Minibinder design against a DUF4286 domain-containing protein

The target was a DUF4286 domain-containing protein from unclassified Bacteroidota.

Target sequence: MGEGPPNENQRSKTETPERETPTPKPPRMVIYEVNLAVESDRVNEYSAWLEEHVREMLELDGFENAALYARSSPEDTPDEDADAPDRVPEGERHWTVHYHLDSREALDRYLDEDADAMRADADSGGSGGAFFDSATVTERRVLESRKVFSHQER

Starting binder sequence: SSSSAADLSPEEQRRLREEFERTLVEYQRLLAQNPKDRQRPLVQSVDQPYRELQAARAAGDTAAQIKLMQQMIKAMKVLIRMLRKKQAAAEAAQ

Modelled complex:
């Protein structure tokens, strides 16, 4: 059979994307999630420090961005303190930081090489720990991106 | 026991001290070139154990010295990498 397959190399090339598909799968993005409990009366001081700490984390290889969230329950009553007795039943706020990393390999390198230094900084605050014993990391989790859904996809 | 700081052989202690001194020299050089970076939280977390190391040296407390040098090396290496990356990015933008 010796004919070269007659390729449809039509000359009017616009970027028709049909020829290209062995698109390498992009690396899987991951989120490194750090969950925190912070004493309510120390929130302002801790927040100022945490913002600078997050900016330093973003200088590490593979860290792309970060977001800080306040956690609450869906059952929390919005704003009707109709009868807010009180005082401080629980004196803590619950926050979450999501660090977005390029790949699981980048997270593994952070955990292997840099996490001890960055965690010692967070634990001590540079002042021996007493200043920041009012905030606790309660959980660390890894979220691996599986699929992203958009309101325009049906 | 999991802390092996007290279990380092004399040769391992010597290698640790040599690594510490090389790392400290480079760290101090990079901070001298980047004086605004002295305000970083991570720099402040190096300064505290450095003061403690000086006290441990004066007291002759070798186990504390080893622990503090190991702690400082980890933080200084992260800072060296950050500062070198920042410098390289600034040079590329010129």
């Amino acid at each position: 059979m010796g004919e070269g397959p007659p390729n449809e190399n039509q000359r009017s090339k616009t970027e028709t994307p049909e020829r290209e598909t062995p698109t390498p799968k992009p690396p899987r993005m991951v989120i490194y999630e750090v969950n925190l409990a912070v004493e309510s009366d120390r929130v302002n001081e801790y927040s100022a420090w945490l913002e600078e700490h997050v900016r330093e984390m973003l200088e590490l290889d593979g860290f792309e961005n970060a977001a800080l969230y306040a956690r609450s329950s869906p059952e929390d009553t919005p704003d009707e303190d109709a009868d807010a007795p009180d005082r401080v039943p629980e004196g803590e706020r619950h926050w979450t930081v999501h660090y977005h990393l390029d790949s699981r390999e980048a997270l593994d390198r952070y955990l292997d090489e840099d996490a001890d230094a960055m965690r010692a900084d967070a634990d001590s605050g540079g002042s021996g720990g007493a200043f920041f014993d009012s905030a606790t990391v309660t959980e660390r989790r890894v979220l691996e991106s599986r699929k992203v859904f958009s309101h325009q996809e049906r | 026991s999991s802390s092996s700081a007290a279990d380092l052989s004399p040769e391992e202690q010597r290698r640790l001290r040599e690594e510490f001194e090389r790392t400290l020299v480079e760290y101090q050089r990079l901070l001298a070139q980047n004086p605004k970076d002295r305000q970083r939280p991570l720099v402040q977390s190096v300064d505290q154990p450095y003061r403690e190391l000086q006290a441990a040296r004066a007291a002759g407390d070798t186990a504390a010295q080893i622990k503090l040098m190991q702690q400082m090396i980890k933080a200084m290496k992260v800072l060296i990498r950050m500062l070198r990356k920042k410098q390289a990015a600034a040079e590329a933008a010129q």

Every structure and every effect on binding described here was predicted by computer, and none was measured.

The first mutant changed the binder from P to L at position 41, L to Q at 42 and K to R at 74. P41 had rested against the target's E52 and E56, L42 had hydrogen-bonded through its backbone to E56 while touching M118 and D121, and K74 had formed a salt bridge with D116. Predicted binding was far weaker, so the starting design remained the parent sequence. No reliable pose emerged, though the loss of a rigid proline and a nonpolar leucine could have loosened that end of helix 3.

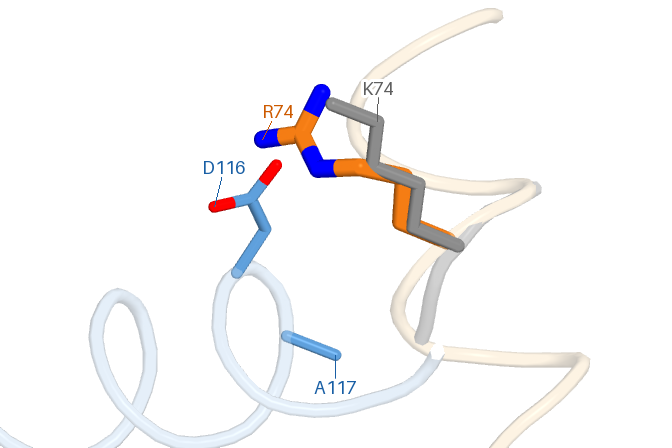
K to R at position 74, laid onto the parent's pose near D116 and A117, with the old side chain gray, the new one orange and target residues blue. Dashes in these pictures mark polar contacts in a single prediction; the text goes by what most predictions agree on, which may be fewer bonds.

The next replacements were Q to R at position 48, A to M at 75 and M to F at 82. Q48 had no steady partner, A75 only grazed the target's A117, and M82 lay against E56, E59, L60 and M118. This mutant ranked better and became the parent sequence. M75 now reached the target's A117 and A120, F82 kept the old contacts except M118, and R48 brushed G128. Elsewhere, the binder's P41 picked up W49 and S45 hydrogen-bonded to D121, while L42 lost M118. Better coverage of the target's small alanines was a plausible reason, but the three replacements shared the credit.

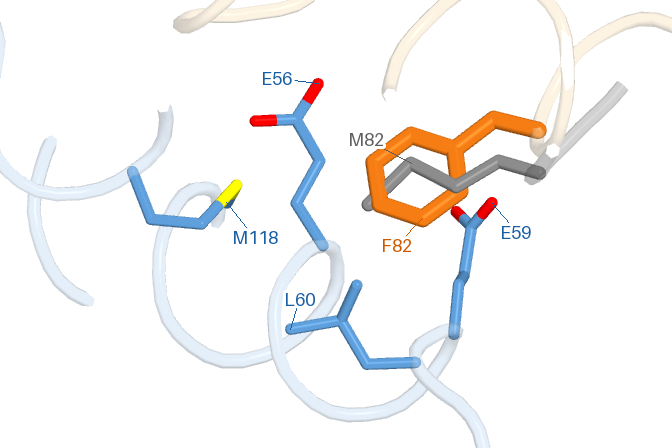
M to F at position 82, with the target's E56, E59, L60 and M118.

Then came L to I at position 42, M to K at 75 and L to E at 79. The backbone of L42 had bonded to the target's E56, M75 had covered A117 and A120, and L79 had just reached E56. The combination was predicted to destabilize the complex severely and was dropped. The binder could not be placed with confidence. Lysine probably suited the alanine patch poorly, and the new glutamate may have been repelled by the target's E56.

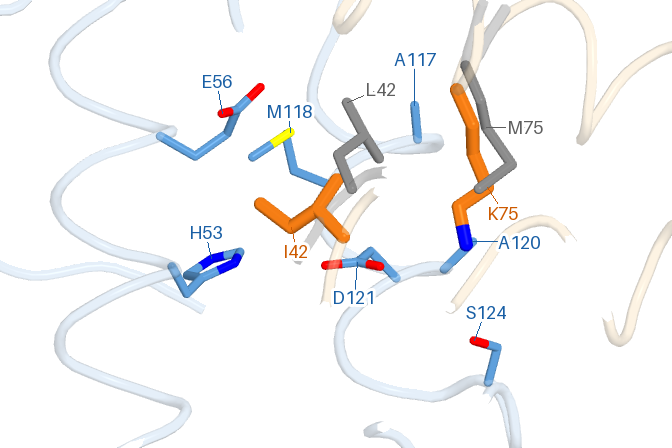
M to K at position 75 and L to I at 42, with target residues including E56, A117, M118 and A120.

Another mutant combined L to R at position 42, S to G at 45, K to L at 74 and R to K at 81. In the parent sequence, L42 and S45 hydrogen-bonded to the target's E56 and D121, respectively, while K74 paired with D116 and R81 with D114. It ranked far worse, and no trustworthy complex was found. Leucine cannot form a salt bridge and glycine tends to loosen a helix, so either might have contributed.

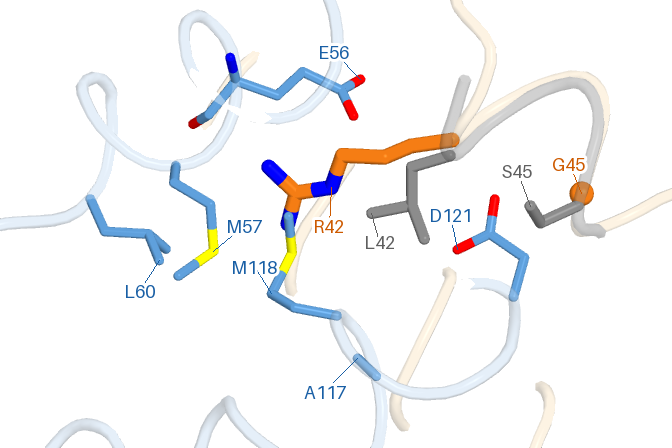
L to R at position 42 and S to G at 45, laid onto the parent's pose near the target's E56, M118 and D121.

Two binder arginines were replaced next, R to Y at position 48 and R to G at 81. R48 had only skimmed the target's G128, whereas R81 had a salt bridge with D114. This was expected to be a much weaker binder, and its position on the target was uncertain. Removing two positive charges opposite an acidic surface was a likely cause, with glycine perhaps also weakening helix 4.

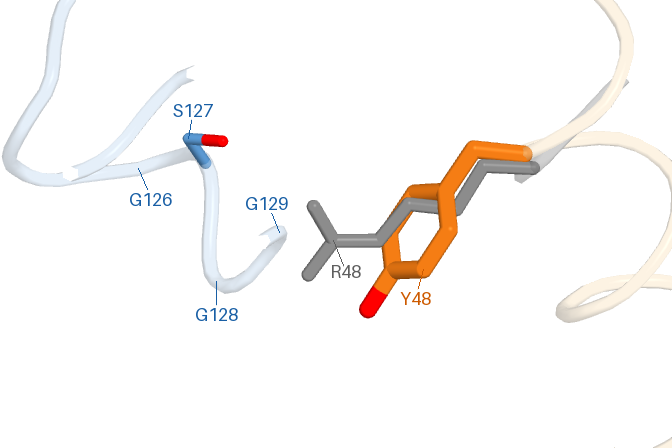
R to Y at position 48, laid onto the parent's pose beside the target's G126 to G129.

The following mutant carried P to A at position 35 and P to L at 49. Neither proline had any lasting contact with the target. Predicted binding was stronger, and both replacements entered the parent sequence. The new residues made no steady contact either, but the binder's Q71 gained a hydrogen bond to the backbone of the target's D116, and S45 lost its hold on D121. The contacts offered no clear explanation. Proline lacks the backbone hydrogen that a helix needs, so the benefit may have come from more regular binder helices.

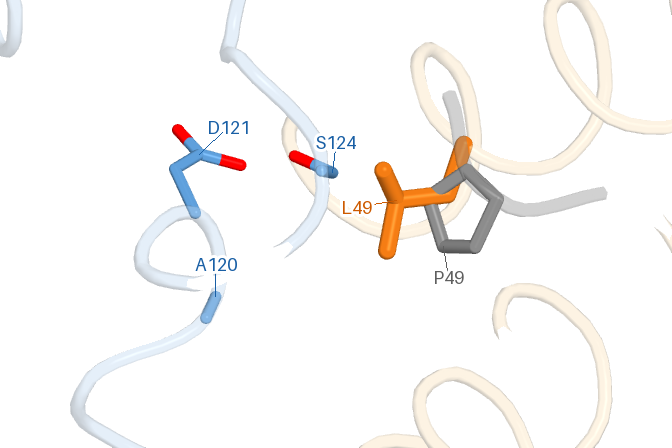
P to L at position 49, with the target's A120, D121 and S124.

From this parent sequence came R to E at position 17, P to K at 41 and L to S at 42. R17 had no regular partner, P41 sat against the target's W49, E52 and E56, and L42 made its backbone bond to E56. The mutant ranked far worse and yielded no dependable pose. A proline ring can nestle against tryptophan while steadying the start of a helix, and lysine next to serine probably did neither as well.

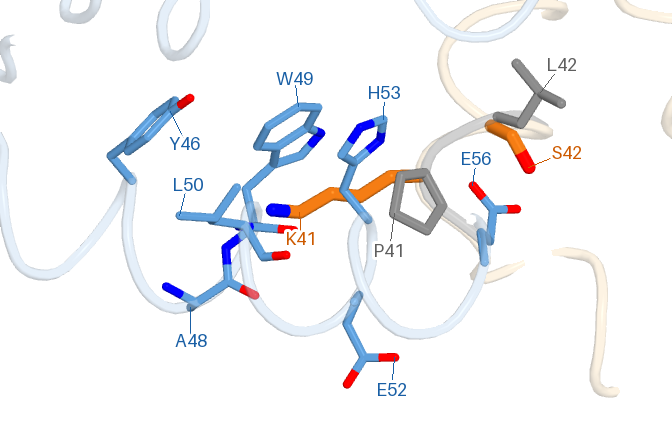
P to K at position 41 and L to S at 42, laid onto the parent's pose near the target's W49, E52, H53 and E56.

Next, L to Q at position 42 was paired with F to M at 82. L42 had bonded to the target's E56, and F82 had leaned on E59 and L60. The pair was expected to hurt binding greatly, and no convincing arrangement appeared. Methionine at 82 had been compatible with a defined interface in the starting design, which cast suspicion on position 42. Even isoleucine there had accompanied a large drop, suggesting that leucine's shape mattered as well as its nonpolar character.

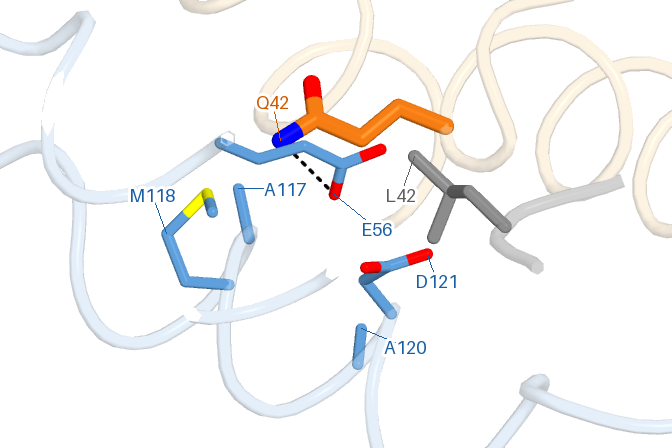
L to Q at position 42, with target residues including E56, M118 and D121.

Three basic residues were then changed: R to M at position 40, K to R at 74 and K to H at 85. R40 had formed salt bridges with the target's E56 and E59, K74 with D116, and K85 with D61, while also bonding to the backbone of E59. Predicted binding fell sharply, leaving the pose unresolved. Methionine is uncharged and histidine mostly so, which presumably left that cluster of target acids without partners.

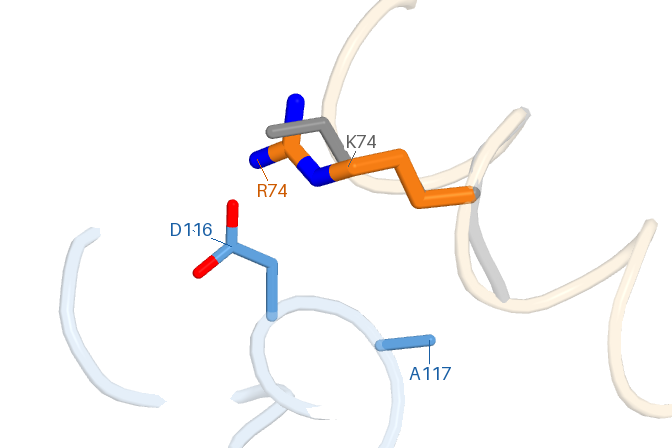
K to R at position 74, laid onto the parent's pose near the target's D116 and A117.

The next set was R to M at position 48, M to D at 75, V to A at 78 and R to P at 81. By now R48 paired with the target's D121 and lay along G128 and G129. M75 covered A117 and A120, V78 touched D114 and A117, and R81 paired with D114. The mutant ranked far below the parent sequence, with no credible placement. It had removed salt bridges, put an acid against the alanine patch and placed a proline within helix 4, any of which could have been costly.

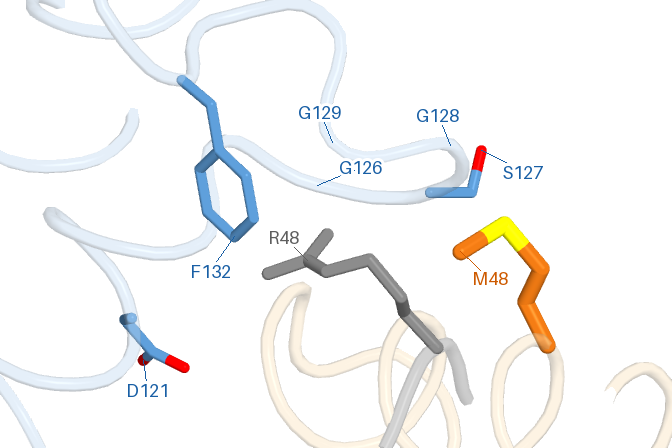
R to M at position 48, with target residues including D121, G128 and G129.

Another mutant had R to K at position 40, R to Q at 48, L to I at 49 and K to R at 85. R40 had engaged the target's E56 and E59, R48 had held D121 and the glycine loop, L49 had no steady partner, and K85 had met E59 and D61. The set was predicted to destabilize the complex markedly. K40 preserved its salt bridges, but Q48, like I49, made no stable contact, and R85 kept only the backbone bond to E59. The binder's L42 and S45 gained contact with D121, while Q71 lost D116 and F82 lost L60. The missing salt bridges may have outweighed those gains, and keeping a charge at 85 had not kept its partner.

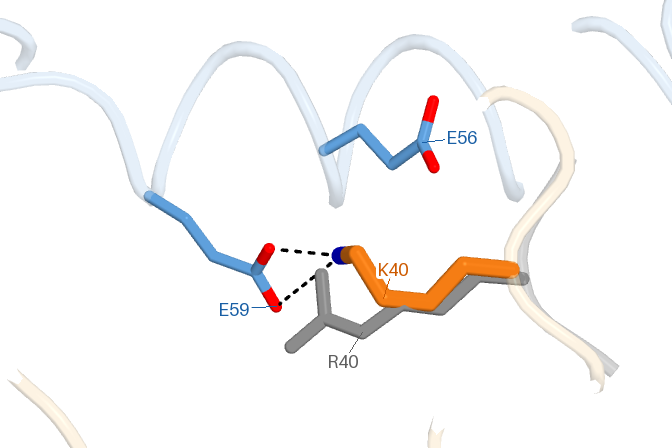
R to K at position 40, with the target's E56 and E59.

Then followed R to M at both positions 40 and 48, with F to S at 82. The arginines had paired with the target's E56, E59 and D121, and F82 had covered E59 and L60. A far weaker binder was expected from this mutant, which found no well-defined pose. It probably suffered from losing both charge pairing and the nonpolar cover over L60.

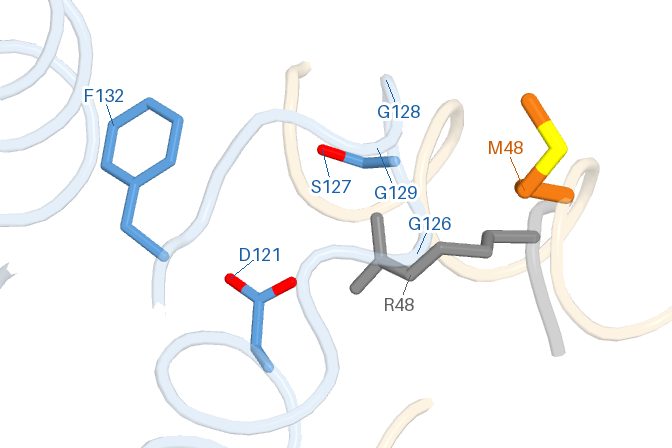
R to M at position 48, beside the target's D121, G126 to G129 and F132.

The next mutant carried R to Q at position 48, E to R at 52, K to R at 67 and F to M at 82. R48 had held the target's D121, G128 and G129, the binder's E52 had grazed S127, K67 had no steady partner, and F82 had touched E59 and L60. It ranked worse and was not kept. Q48 bonded to the backbone of G128, neither new arginine found a partner, and M82 added E56 and M118. The binder's L42 gained M118 and D121, and S45 bonded to D121, while Q71 lost its bond to D116. Extra contacts did not ensure a better rank, perhaps because the salt bridge at 48 and the aromatic ring at 82 were worth more.

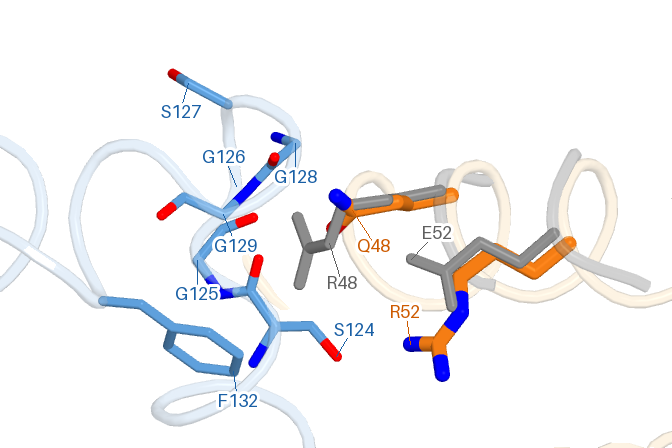
R to Q at position 48 and E to R at 52, beside the target's S124 to G129.

After that came R to T at position 48, K to R at 67, K to H at 74 and M to Y at 75. K67 had made no consistent contact, but R48 had paired with the target's D121, K74 with D116, and M75 had rested on A117 and A120. Predicted binding was much weaker. The binder adopted a different pose, with H74 and Y75 hydrogen-bonded to D114, Y75 touching A117, and T48 and R67 unengaged. Those new bonds apparently could not make up for the lost salt bridges.

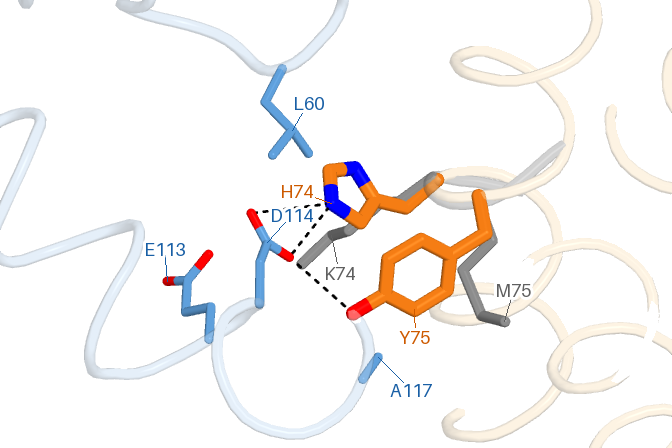
M to Y at position 75 and K to H at 74, with the old binder laid onto the new pose near the target's D114 and A117.

A further mutant combined S to L at position 45, E to S at 52 and K to L at 85. S45 and the binder's E52 had made only glancing contact with the target's A120 and S127, respectively, while K85 had engaged E59 and D61. These replacements were expected to hurt badly, and the docking was left in doubt. Leucine may have been too bulky at 45, and it could not supply lysine's polar bonds at 85.

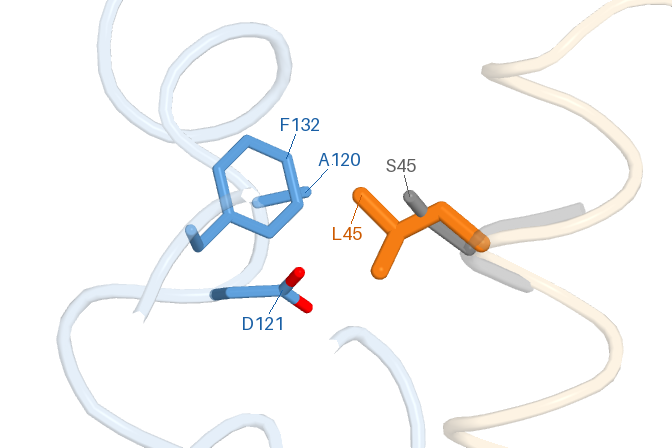
S to L at position 45, laid onto the parent's pose near the target's A120, D121 and F132.

Then came Q to H at position 44, S to A at 45, Q to M at 71 and V to I at 78. Q44 had no steady partner, S45 skimmed the target's A120, Q71 bonded to the backbone of D116, and V78 touched D114 and A117. The mutant was predicted to stabilize the complex and became the parent sequence. H44 stayed unengaged, but A45 met the target's D121, M71 spread over D116, A117 and A120, and I78 touched D114 and M118. The binder's L42 also regained M118. Fuller nonpolar packing along this target helix was the likely reason, though no replacement was tested alone.

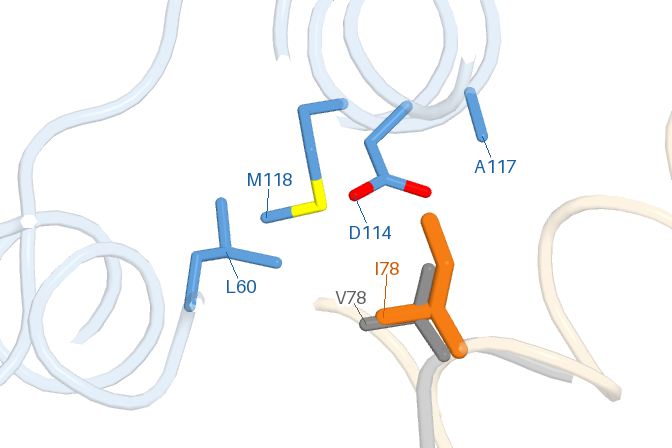
V to I at position 78, with the target's L60, D114, A117 and M118.

That mutant was the best overall and ranked far better than the start, with a confidently predicted interface. It carried the new binder residues A35, H44, A45, R48, L49, M71, M75, I78 and F82.

Final binder sequence: SSSSAADLSPEEQRRLREEFERTLVEYQRLLAQNAKDRQRPLVHAVDRLYRELQAARAAGDTAAQIKLMQMMIKMMKILIRFLRKKQAAAEAAQ

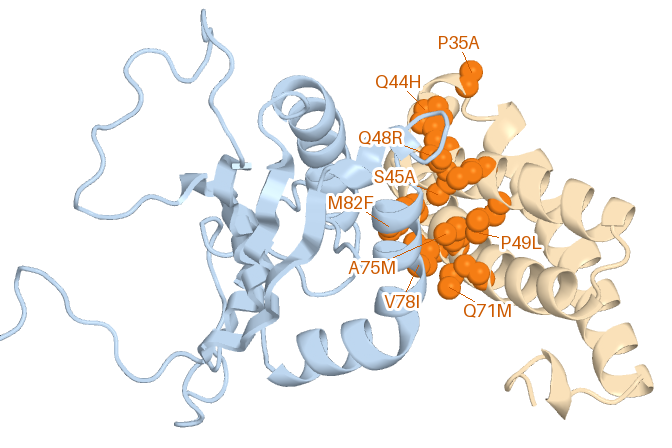
The whole final complex, with the target pale blue, the binder pale orange and side chains that differ from the start as orange spheres.

For this target, the predictions favored a nonpolar center bordered by positive charges. In the center, the binder's M71 and M75 covered the target's A117 and A120, L42 and I78 met M118, F82 covered L60, P41 rested on W49, and a small A45 fitted against D121. Around it, the binder's R40 paired with the target's E56 and E59, K74 with D116 and R81 with D114, while K85 bonded to the backbone of E59. Arginine was also favored at 48, although it ended up against S124 and G126 without its earlier salt bridge.

The predictions argued against replacing L42, putting charge at 75, neutralizing the basic border, or introducing glycine or proline within the contacting helices. Even swaps between lysine and arginine could not be assumed harmless. Because every mutant carried several replacements, these preferences are best read as patterns, with the contribution of each residue still uncertain.